# Side-chain swaps in an antibody Fv against a core-binding domain protein

The target is a core-binding (CB) domain-containing protein from Gammaproteobacteria.

Target sequence: MEKEIFTNDSECRKCLEPLQRKFEGYLARNLSPRTVRKQTTIIGLFIDFLCFDCALKNLDEITVGMANSYFRRWYISKIGDATESELKTAIKKFFVFLDEEMGIRNEKVLCSFKRK

Starting Fv, numbered sequentially along each chain: VH: EVKLHQSGAELVNPGASVKISCKAPGYYFKYSAIEWVKQRPGHGLEWIGEILPKNGGTNYNEKFKDKATFTADTSSNTAYMQLSSLTSDDSAVYYCAKQAFRYWGQGTTVTVSS VL: DIELTQSPSSMYASLGERVTITCKASQDVDDKLNWFQQKPGKSPKTLIYHANKLQDGVPSRFSGSGSGQDYSLIISSLEFEDMGIYYCLQSSGDSDTFGGGTKLELK

Computed backbone of the complex, before any changes:
Amino acid sequence: MEKEIFTNDSECRKCLEPLQRKFEGYLARNLSPRTVRKQTTIIGLFIDFLCFDCALKNLDEITVGMANSYFRRWYISKIGDATESELKTAIKKFFVFLDEEMGIRNEKVLCSFKRK
Amino acid sequence: EVKLHQSGAELVNPGASVKISCKAPGYYFKYSAIEWVKQRPGHGLEWIGEILPKNGGTNYNEKFKDKATFTADTSSNTAYMQLSSLTSDDSAVYYCAKQAFRYWGQGTTVTVSS
Amino acid sequence: DIELTQSPSSMYASLGERVTITCKASQDVDDKLNWFQQKPGKSPKTLIYHANKLQDGVPSRFSGSGSGQDYSLIISSLEFEDMGIYYCLQSSGDSDTFGGGTKLELK
């Protein structure tokens, strides 16, 4: 279990940027170009939120609050072009992708999606 | 506070092209699609399509695929719609909208003389 | 494409009356349904977005309800300035579509 520790906001964004690109490829396997663009954009903004607003030090620090209510409130206030359901779906798919494709499992966040 | 400003009215000949602009400032503006809408006098609203300014991705209503072309310039936060091969059926007011149609431009009237 | 059927196409109503306009989608649109008001010579004005969220600056007499395929715009007590044409829009499918409009006139 290897932790990647980010020394600053720019390092955080640089280290997480490849995950956004790989996530786009993951989505494109089964989803329309319109849906892929929207969900990839949501995740790009999630990465910005984690790095610049939360000052994330490593991926293990992502809390249920960061992945859900805090990000949704931030997104709706700044962008506002997605429903809460769309935001939850994109975030869920991203953490499933991290687990299944990248070997990065956040159990607490994944378990939060099993509740209604 | 989001204000979408469109270019002015156009009076054009059949067969010509026009290019309508839609500008709105703001850092986060480029992260949501700009929508384009047509309204002919006495008719309802028709969705033409959209462009995401940040990456240039487009999605066209099939009816307008050969009529409209979208571009965007992220440095000026301006989106463009070009309408080609104009006919009298293209005489309409054209709107841009943003953030899932929460904000609308003032409209651009295109009149094709016949 | 997802078709939206607005009802009624036009109506008359009295000041103070409760007005309901409906929009039925040909398939589930997952609350991606907006309502607009348009007055002659003006841009559409957003009243309700995402089924039931009130746009900033819109009077609280306007509300939206519904889910799935069936949505309504409600004006709890009609005022003179509420005259105009009302449209719904869905943004769930690969293409967005508008309803045919509802013209609201004073009785």
């Amino acid at each position: 279990m290897e932790k990647e520790i980010f020394t600053n906001d720019s390092e955080c964004r640089k280290c997480l940027e490849p995950l956004q690109r790989k996530f786009e490829g993951y989505l494109a396997r089964n989803l329309s170009p319109r849906t892929v663009r929207k969900q990839t954009t949501i995740i790009g903004l999630f990465i910005d939120f984690l790095c610049f607003d939360c000052a994330l030090k490593n991926l293990d620090e992502i809390t249920v609050g960061m992945a859900n209510s805090y990000f949704r409130r931030w997104y709706i206030s700044k962008i506002g072009d997605a429903t809460e359901s769309e935001l939850k779906t994109a975030i869920k798919k991203f953490f499933v992708f991290l687990d299944e494709e990248m070997g990065i499992r956040n159990e607490k966040v994944l378990c939060s999606f099993k509740r209604k | 506070e989001v204000k979408l400003h469109q270019s002015g009215a156009e009076l054009v000949n059949p067969g010509a092209s026009v290019k309508i602009s839609c500008k709105a400032p703001g850092y986060y503006f480029k992260y949501s699609a700009i929508e384009w809408v047509k309204q002919r006098p006495g008719h309802g609203l028709e969705w033409i399509g959209e462009i995401l300014p940040k990456n240039g991705g487009t999605n066209y209503n099939e009816k307008f695929k050969d009529k409209a072309t979208f571009t965007a310039d992220t440095s000026s936060n301006t989106a463009y719609m070009q309408l080609s091969s104009l006919t009298s059926d293209d005489s309409a007011v054209y709107y841009c909208a943003k953030q899932a149609f929460r904000y609308w431009g003032q409209g651009t009237t295109v009149t094709v003389s016949s | 494409d997802i078709e939206l059927t607005q009802s009624p196409s036009s109506m008359y109503a009295s000041l103070g009356e409760r007005v309901t306009i409906t929009c039925k989608a040909s398939q589930d649109v997952d609350d991606k349904l907006n309502w607009f008001q348009q007055k002659p010579g003006k841009s559409p004005k957003t009243l309700i977005y995402h089924a039931n969220k009130l746009q900033d600056g819109v009077p609280s007499r306007f509300s939206g309800s519904g889910s799935g395929q069936d949505y309504s715009l409600i004006i709890s007590s009609l005022e003179f300035e509420d005259m105009g044409i009302y449209y719904c829009l869905q943004s769930s499918g690969d293409s967005d579509t508008f309803g045919g409009g509802t013209k609201l006139e004073l009785k």

All structures and outcomes here are computed predictions, untested by experiment.

## 1. Light K32->E

Light K32, in CDR-L1, packs against target E86 and forms a salt bridge with it. Introduced into the binder, K32->E gives a predicted affinity far below that of the starting design. No reliable pose emerges, probably because an attractive pair becomes two opposing negative charges.

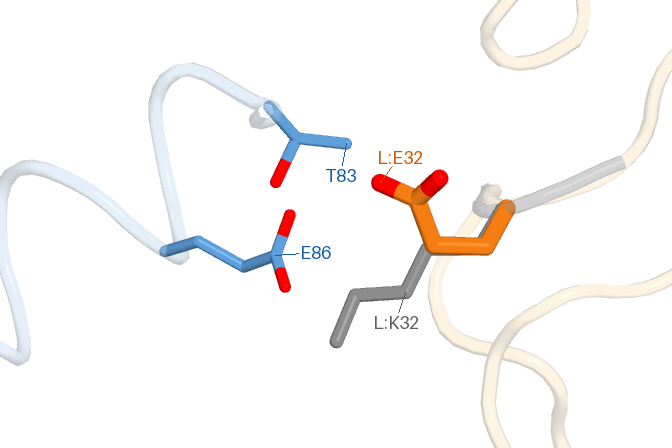
Light K32->E near target T83 and E86, overlaid on the earlier pose, with the old side chain gray, the new one orange and target residues blue. These views use one predicted model apiece and draw its polar contacts as dashes; the discussion ignores those that don't recur across predictions.

## 2. Heavy N59->F

Heavy N59, in CDR-H2, only grazes target R34 and R37. Once N59->F is made, the modelled interaction is strengthened, and this candidate becomes the current lead.

The ring lies against target P33, R34 and R37. Heavy W47 now contacts R34, heavy E50 adds a salt bridge to R37, and the backbone hydrogen bond to R37 passes from heavy T58 to G57. An aromatic face plausibly suits the flat surfaces of proline and arginine.

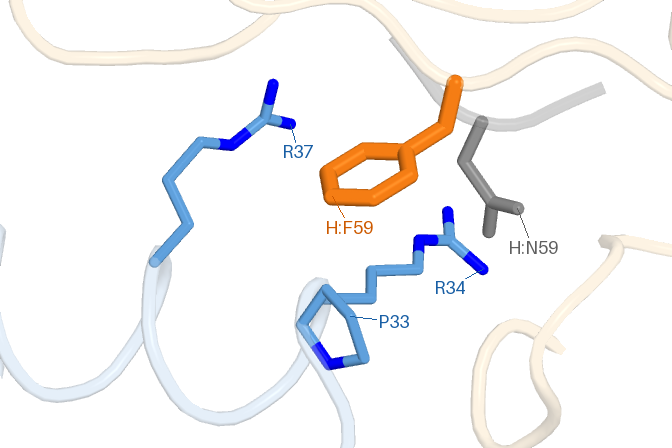
Heavy N59->F with target P33, R34 and R37.

## 3. Heavy Y28->F/G57->R/R102->V

Heavy Y28, in CDR-H1, rests on target W74, K78 and I79. Heavy G57 bonds through its backbone to target R37, while heavy R102, in CDR-H3, brushes target I76 and G80. Predicted affinity after Y28->F/G57->R/R102->V is greatly reduced. The model finds no dependable pose, and the loss cannot be assigned to one swap.

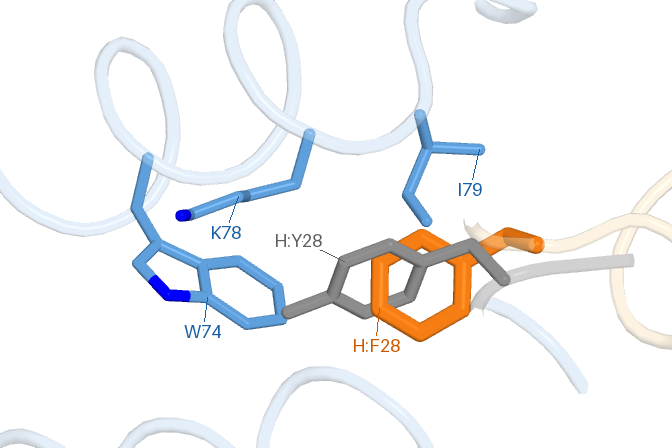
Heavy Y28->F with target W74, K78 and I79.

## 4. Heavy G57->Y

Heavy G57, in CDR-H2, has no side chain and meets target R37 through a backbone hydrogen bond. The swap G57->Y is predicted to make the Fv bind worse than the current lead. Tyrosine packs against R37 and heavy L52 reaches target T41, but the hydrogen bond disappears. The added packing apparently fails to compensate.

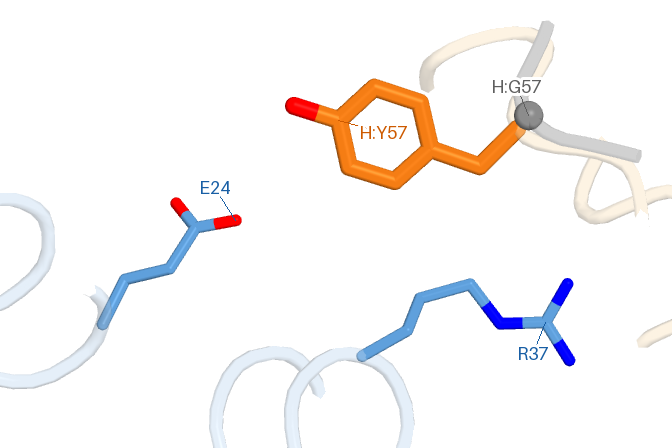
Heavy G57->Y with target E24 and R37.

## 5. Heavy Y31->F

In the current lead, heavy Y31 of CDR-H1 contacts target L45 and hydrogen-bonds to target D48. With Y31->F in place, the binder is expected to bind about equally well, and the lead is retained. Phenylalanine keeps the L45 contact without the hydrogen bond, suggesting that the hydroxyl contributes little.

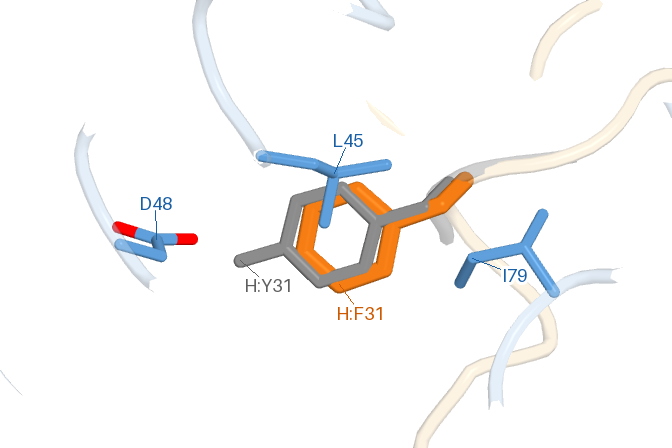
Heavy Y31->F with target L45, D48 and I79.

## 6. Heavy S32->R

Heavy S32, in CDR-H1, sits against D81 in a target loop. Introducing S32->R compromises the computed affinity. Arginine bonds to the backbone of target K78 instead of pairing with D81. It may simply be too long to use the nearby charge.

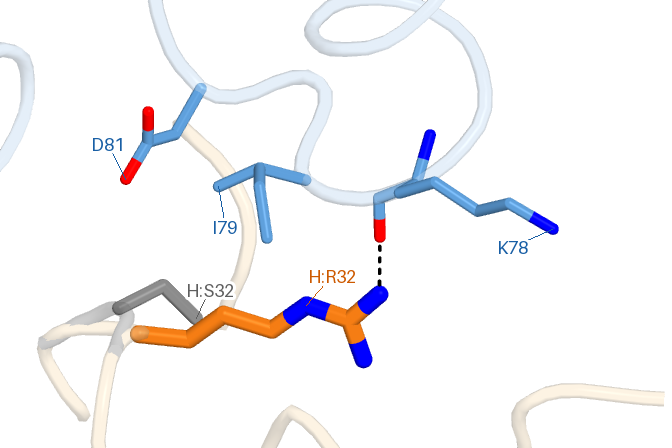
Heavy S32->R with target K78, I79 and D81.

## 7. Heavy E50->K/L52->Q/F59->V

All three positions lie in CDR-H2. Heavy E50 forms salt bridges with target R34 and R37, heavy L52 leans on R37, and heavy F59 covers both arginines and target P33. Once E50->K/L52->Q/F59->V is made, the predicted interaction is severely undermined, with no trustworthy pose. Placing lysine beside two arginines is a likely cause, although the reduced nonpolar surface could also matter.

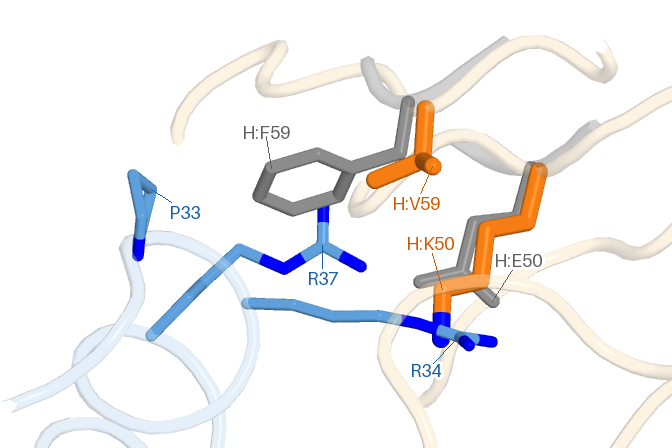
Heavy F59->V and E50->K near target P33, R34 and R37, overlaid on the earlier pose.

## 8. Heavy A33->S/heavy F59->L/light D94->I

Heavy A33, in CDR-H1, lies at the edge of target R37, and heavy F59 covers target P33, R34 and R37. Light D94, in CDR-L3, makes a backbone hydrogen bond to R34. Modelled affinity after the three swaps is much lower, and no pose is convincing. Losing both a ring and a negative charge near the arginines may be responsible, but neither effect is isolated.

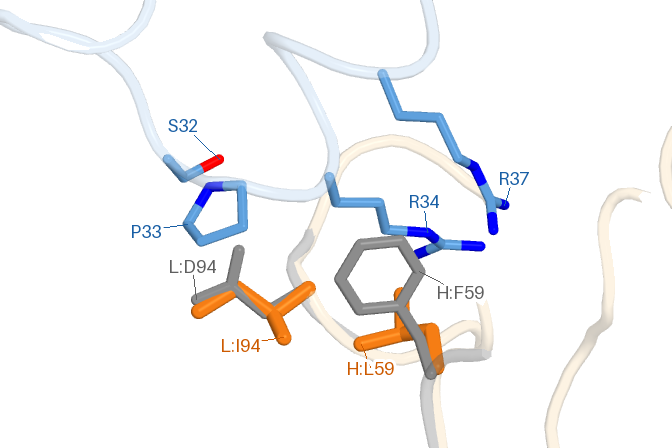
Heavy F59->L and light D94->I near target S32, P33, R34 and R37, overlaid on the earlier pose.

## 9. Heavy Y28->W/heavy G57->R/light G93->D

Heavy Y28 contacts target W74, K78 and I79. Heavy G57 and light G93, the latter in CDR-L3, bond through their backbones to target R37 and R34 respectively. Together, the swaps are predicted to make the Fv bind far worse.

All these contacts survive, while heavy R57 adds packing on R37 and heavy Y31 reaches target I79, so the contacts do not explain the result. Replacing two glycines might strain the loops, or R57 might repel R37.

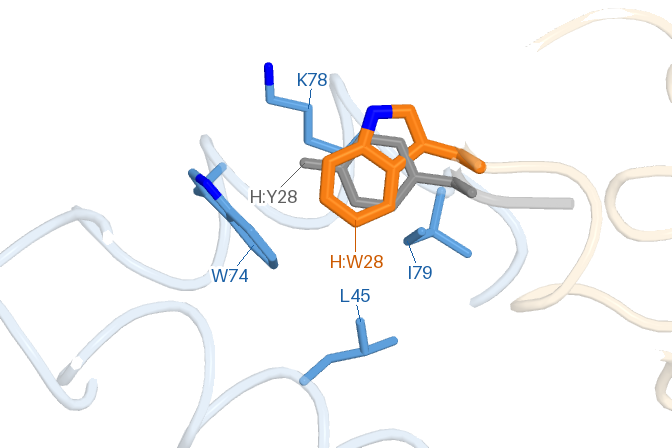
Heavy Y28->W with target L45, W74, K78 and I79.

## 10. Heavy Q99->N

Heavy Q99, in CDR-H3, hydrogen-bonds to the backbone of target I79. With Q99->N in place, the binder is expected to bind better, and the swap joins heavy F59 in the current lead. Asparagine makes the same bond, leaving the gain unexplained by contacts alone. A shorter amide may hold it with less conformational freedom to lose.

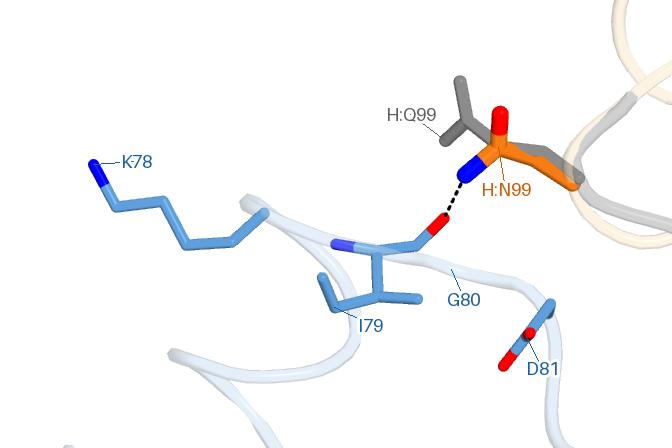
Heavy Q99->N with target K78, I79, G80 and D81.

## 11. Heavy G57->Y

Heavy G57 still makes its backbone bond to target R37 in the lead carrying heavy N99. Introduced here, G57->Y lowers the predicted affinity. Tyrosine again exchanges that bond for packing, which supports the inference that the bond, or the loop shape glycine permits, is more valuable.

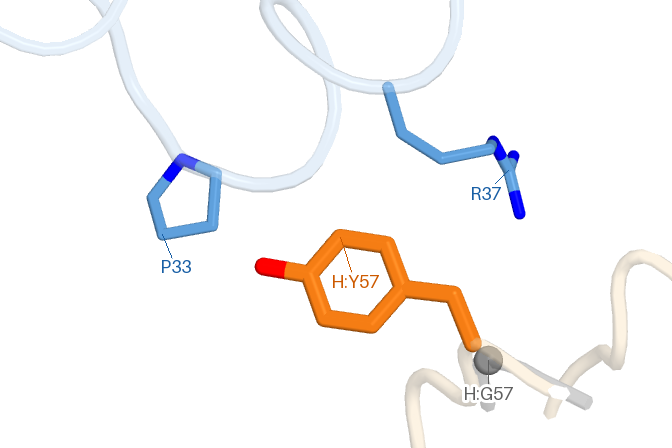
Heavy G57->Y with target P33 and R37.

## 12. Light D96->E

Light D96, in CDR-L3, forms a salt bridge with target R34. Once D96->E is made, the modelled interaction weakens. The bridge persists, but heavy W47 loses contact with R34. The extra methylene may nudge the arginine away from the tryptophan.

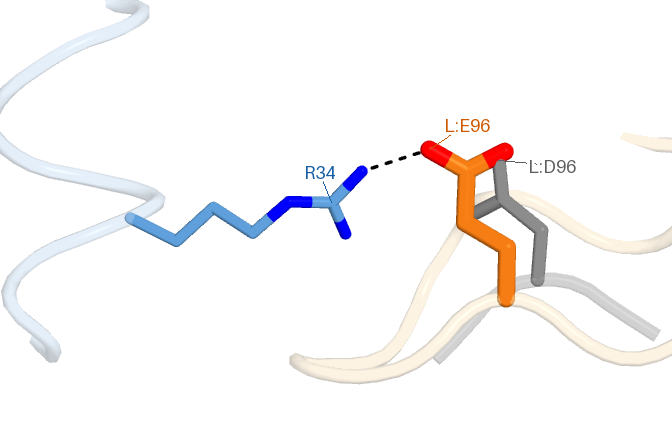
Light D96->E with target R34.

## 13. Light D94->W

Light D94 engages target R34 through its backbone. Computed affinity after D94->W falls sharply. The Fv adopts a different pose, in which the tryptophan has no consistent target contact. As with isoleucine in candidate 8, a nonpolar residue replaces an acid near R34, so this loop probably needs the charge, the compact shape or both.

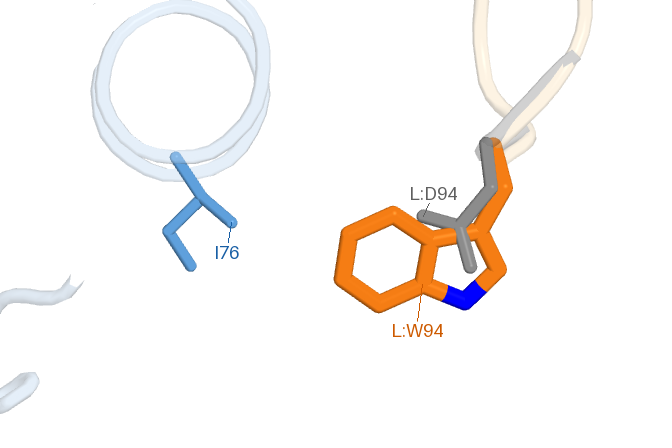
Light D94->W near target I76, with the old binder overlaid on the new pose.

## 14. Heavy A33->P/heavy N55->D/light S95->E

Heavy A33 and heavy N55, the latter in CDR-H2, only skim target R37, as light S95 in CDR-L3 does target R34. The combined swaps are predicted to make the Fv bind better, and all three enter the current lead.

Their contacts remain marginal, with heavy P33 also brushing target D81. The two acids may attract the arginines from a distance, and proline may stiffen CDR-H1, but no swap can be credited individually.

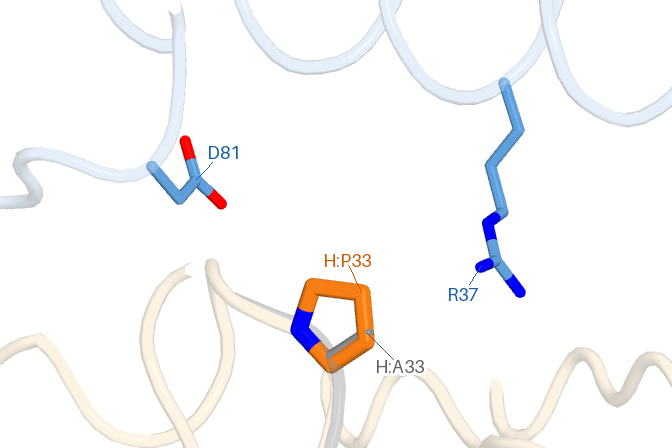
Heavy A33->P with target R37 and D81.

## 15. Heavy L52->Q/light D30->N/light K53->H

Heavy L52 packs against target R37. Light D30, in CDR-L1, grazes target T83 and S85, and light K53, in CDR-L2, grazes target E84. With the three swaps in place, the binder is expected to bind much worse.

Heavy Q52 still contacts R37, and light N30 brushes only T83. Light H53 hydrogen-bonds to E84, and heavy Y31 to target D48. However, heavy K54 now approaches target R13, and light K32 approaches target K38. Repulsion within these positive pairs may outweigh the added bonds.

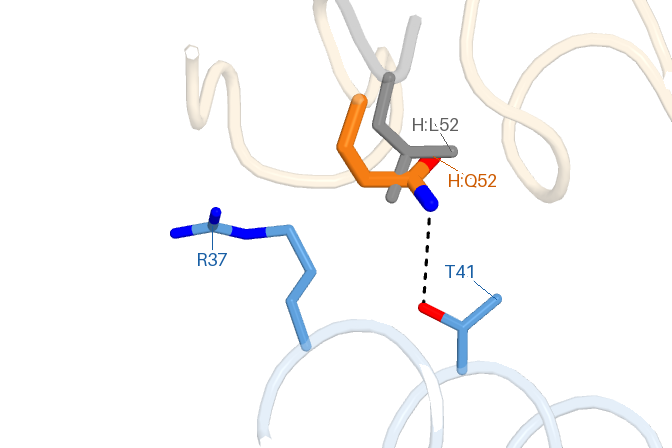
Heavy L52->Q with target R37 and T41.

## 16. Heavy L52->Y

Heavy L52 lies against target R37, which is also held by heavy E50 and G57. Introducing L52->Y reduces the modelled affinity, so the lead stands.

Tyrosine contacts target R37 and T41, and heavy D55 gains a salt bridge to R37. Yet R37 loses its bonds to E50 and G57, and heavy K54 again nears target R13. As with the glutamine-containing candidates, replacing leucine may disturb how CDR-H2 sits.

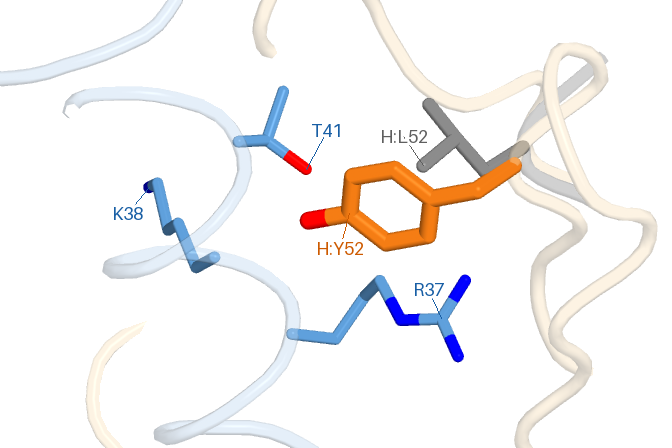
Heavy L52->Y with target R37, K38 and T41.

## The final design and what the target favors

Candidate 14 is the best overall, combining heavy A33->P/N55->D/N59->F/Q99->N with light S95->E. Its interface is confidently modelled, and its predicted binding is far better than that of the starting design.

Final Fv: VH: EVKLHQSGAELVNPGASVKISCKAPGYYFKYSPIEWVKQRPGHGLEWIGEILPKDGGTFYNEKFKDKATFTADTSSNTAYMQLSSLTSDDSAVYYCAKNAFRYWGQGTTVTVSS VL: DIELTQSPSSMYASLGERVTITCKASQDVDDKLNWFQQKPGKSPKTLIYHANKLQDGVPSRFSGSGSGQDYSLIISSLEFEDMGIYYCLQSSGDEDTFGGGTKLELK

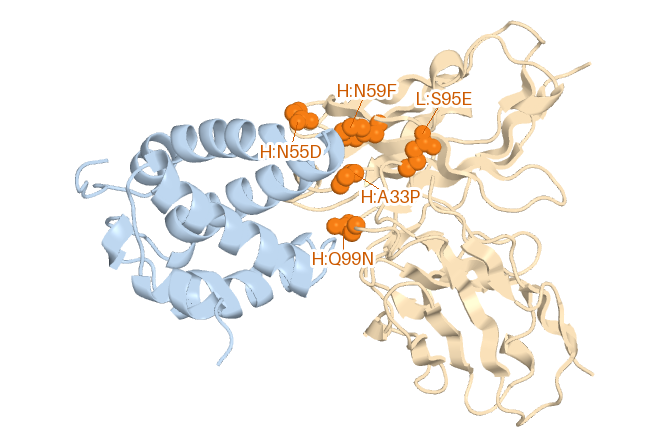
The final complex, with the target pale blue, the binder pale orange and side chains that differ from the start as orange spheres.

Around target R34 and R37, the predictions favor acids combined with nonpolar packing. Heavy E50 bridges both arginines, light D96 pairs with R34, and heavy W47, L52 and F59 supply the packing. Heavy G57, light G93 and light D94 add backbone bonds. Extra acids at the rim, heavy D55 and light E95, are favored as a set with heavy P33.

Elsewhere, the modelled interface uses heavy Y28 against target L45, W74, K78 and I79, and accepts either tyrosine or phenylalanine at heavy 31. The target's I79 backbone and adjoining loop suit short side chains at heavy S32, N99 and A100. Light H50 covers target D81 to T83, and target E86 calls for a positive partner at light 32.

The predictions argue against reversing salt-bridge charges, lengthening light D96, or adding bulk at heavy 32, 52 and 57 or light 94. They favor extra packing where it leaves the bonds around the two target arginines in place.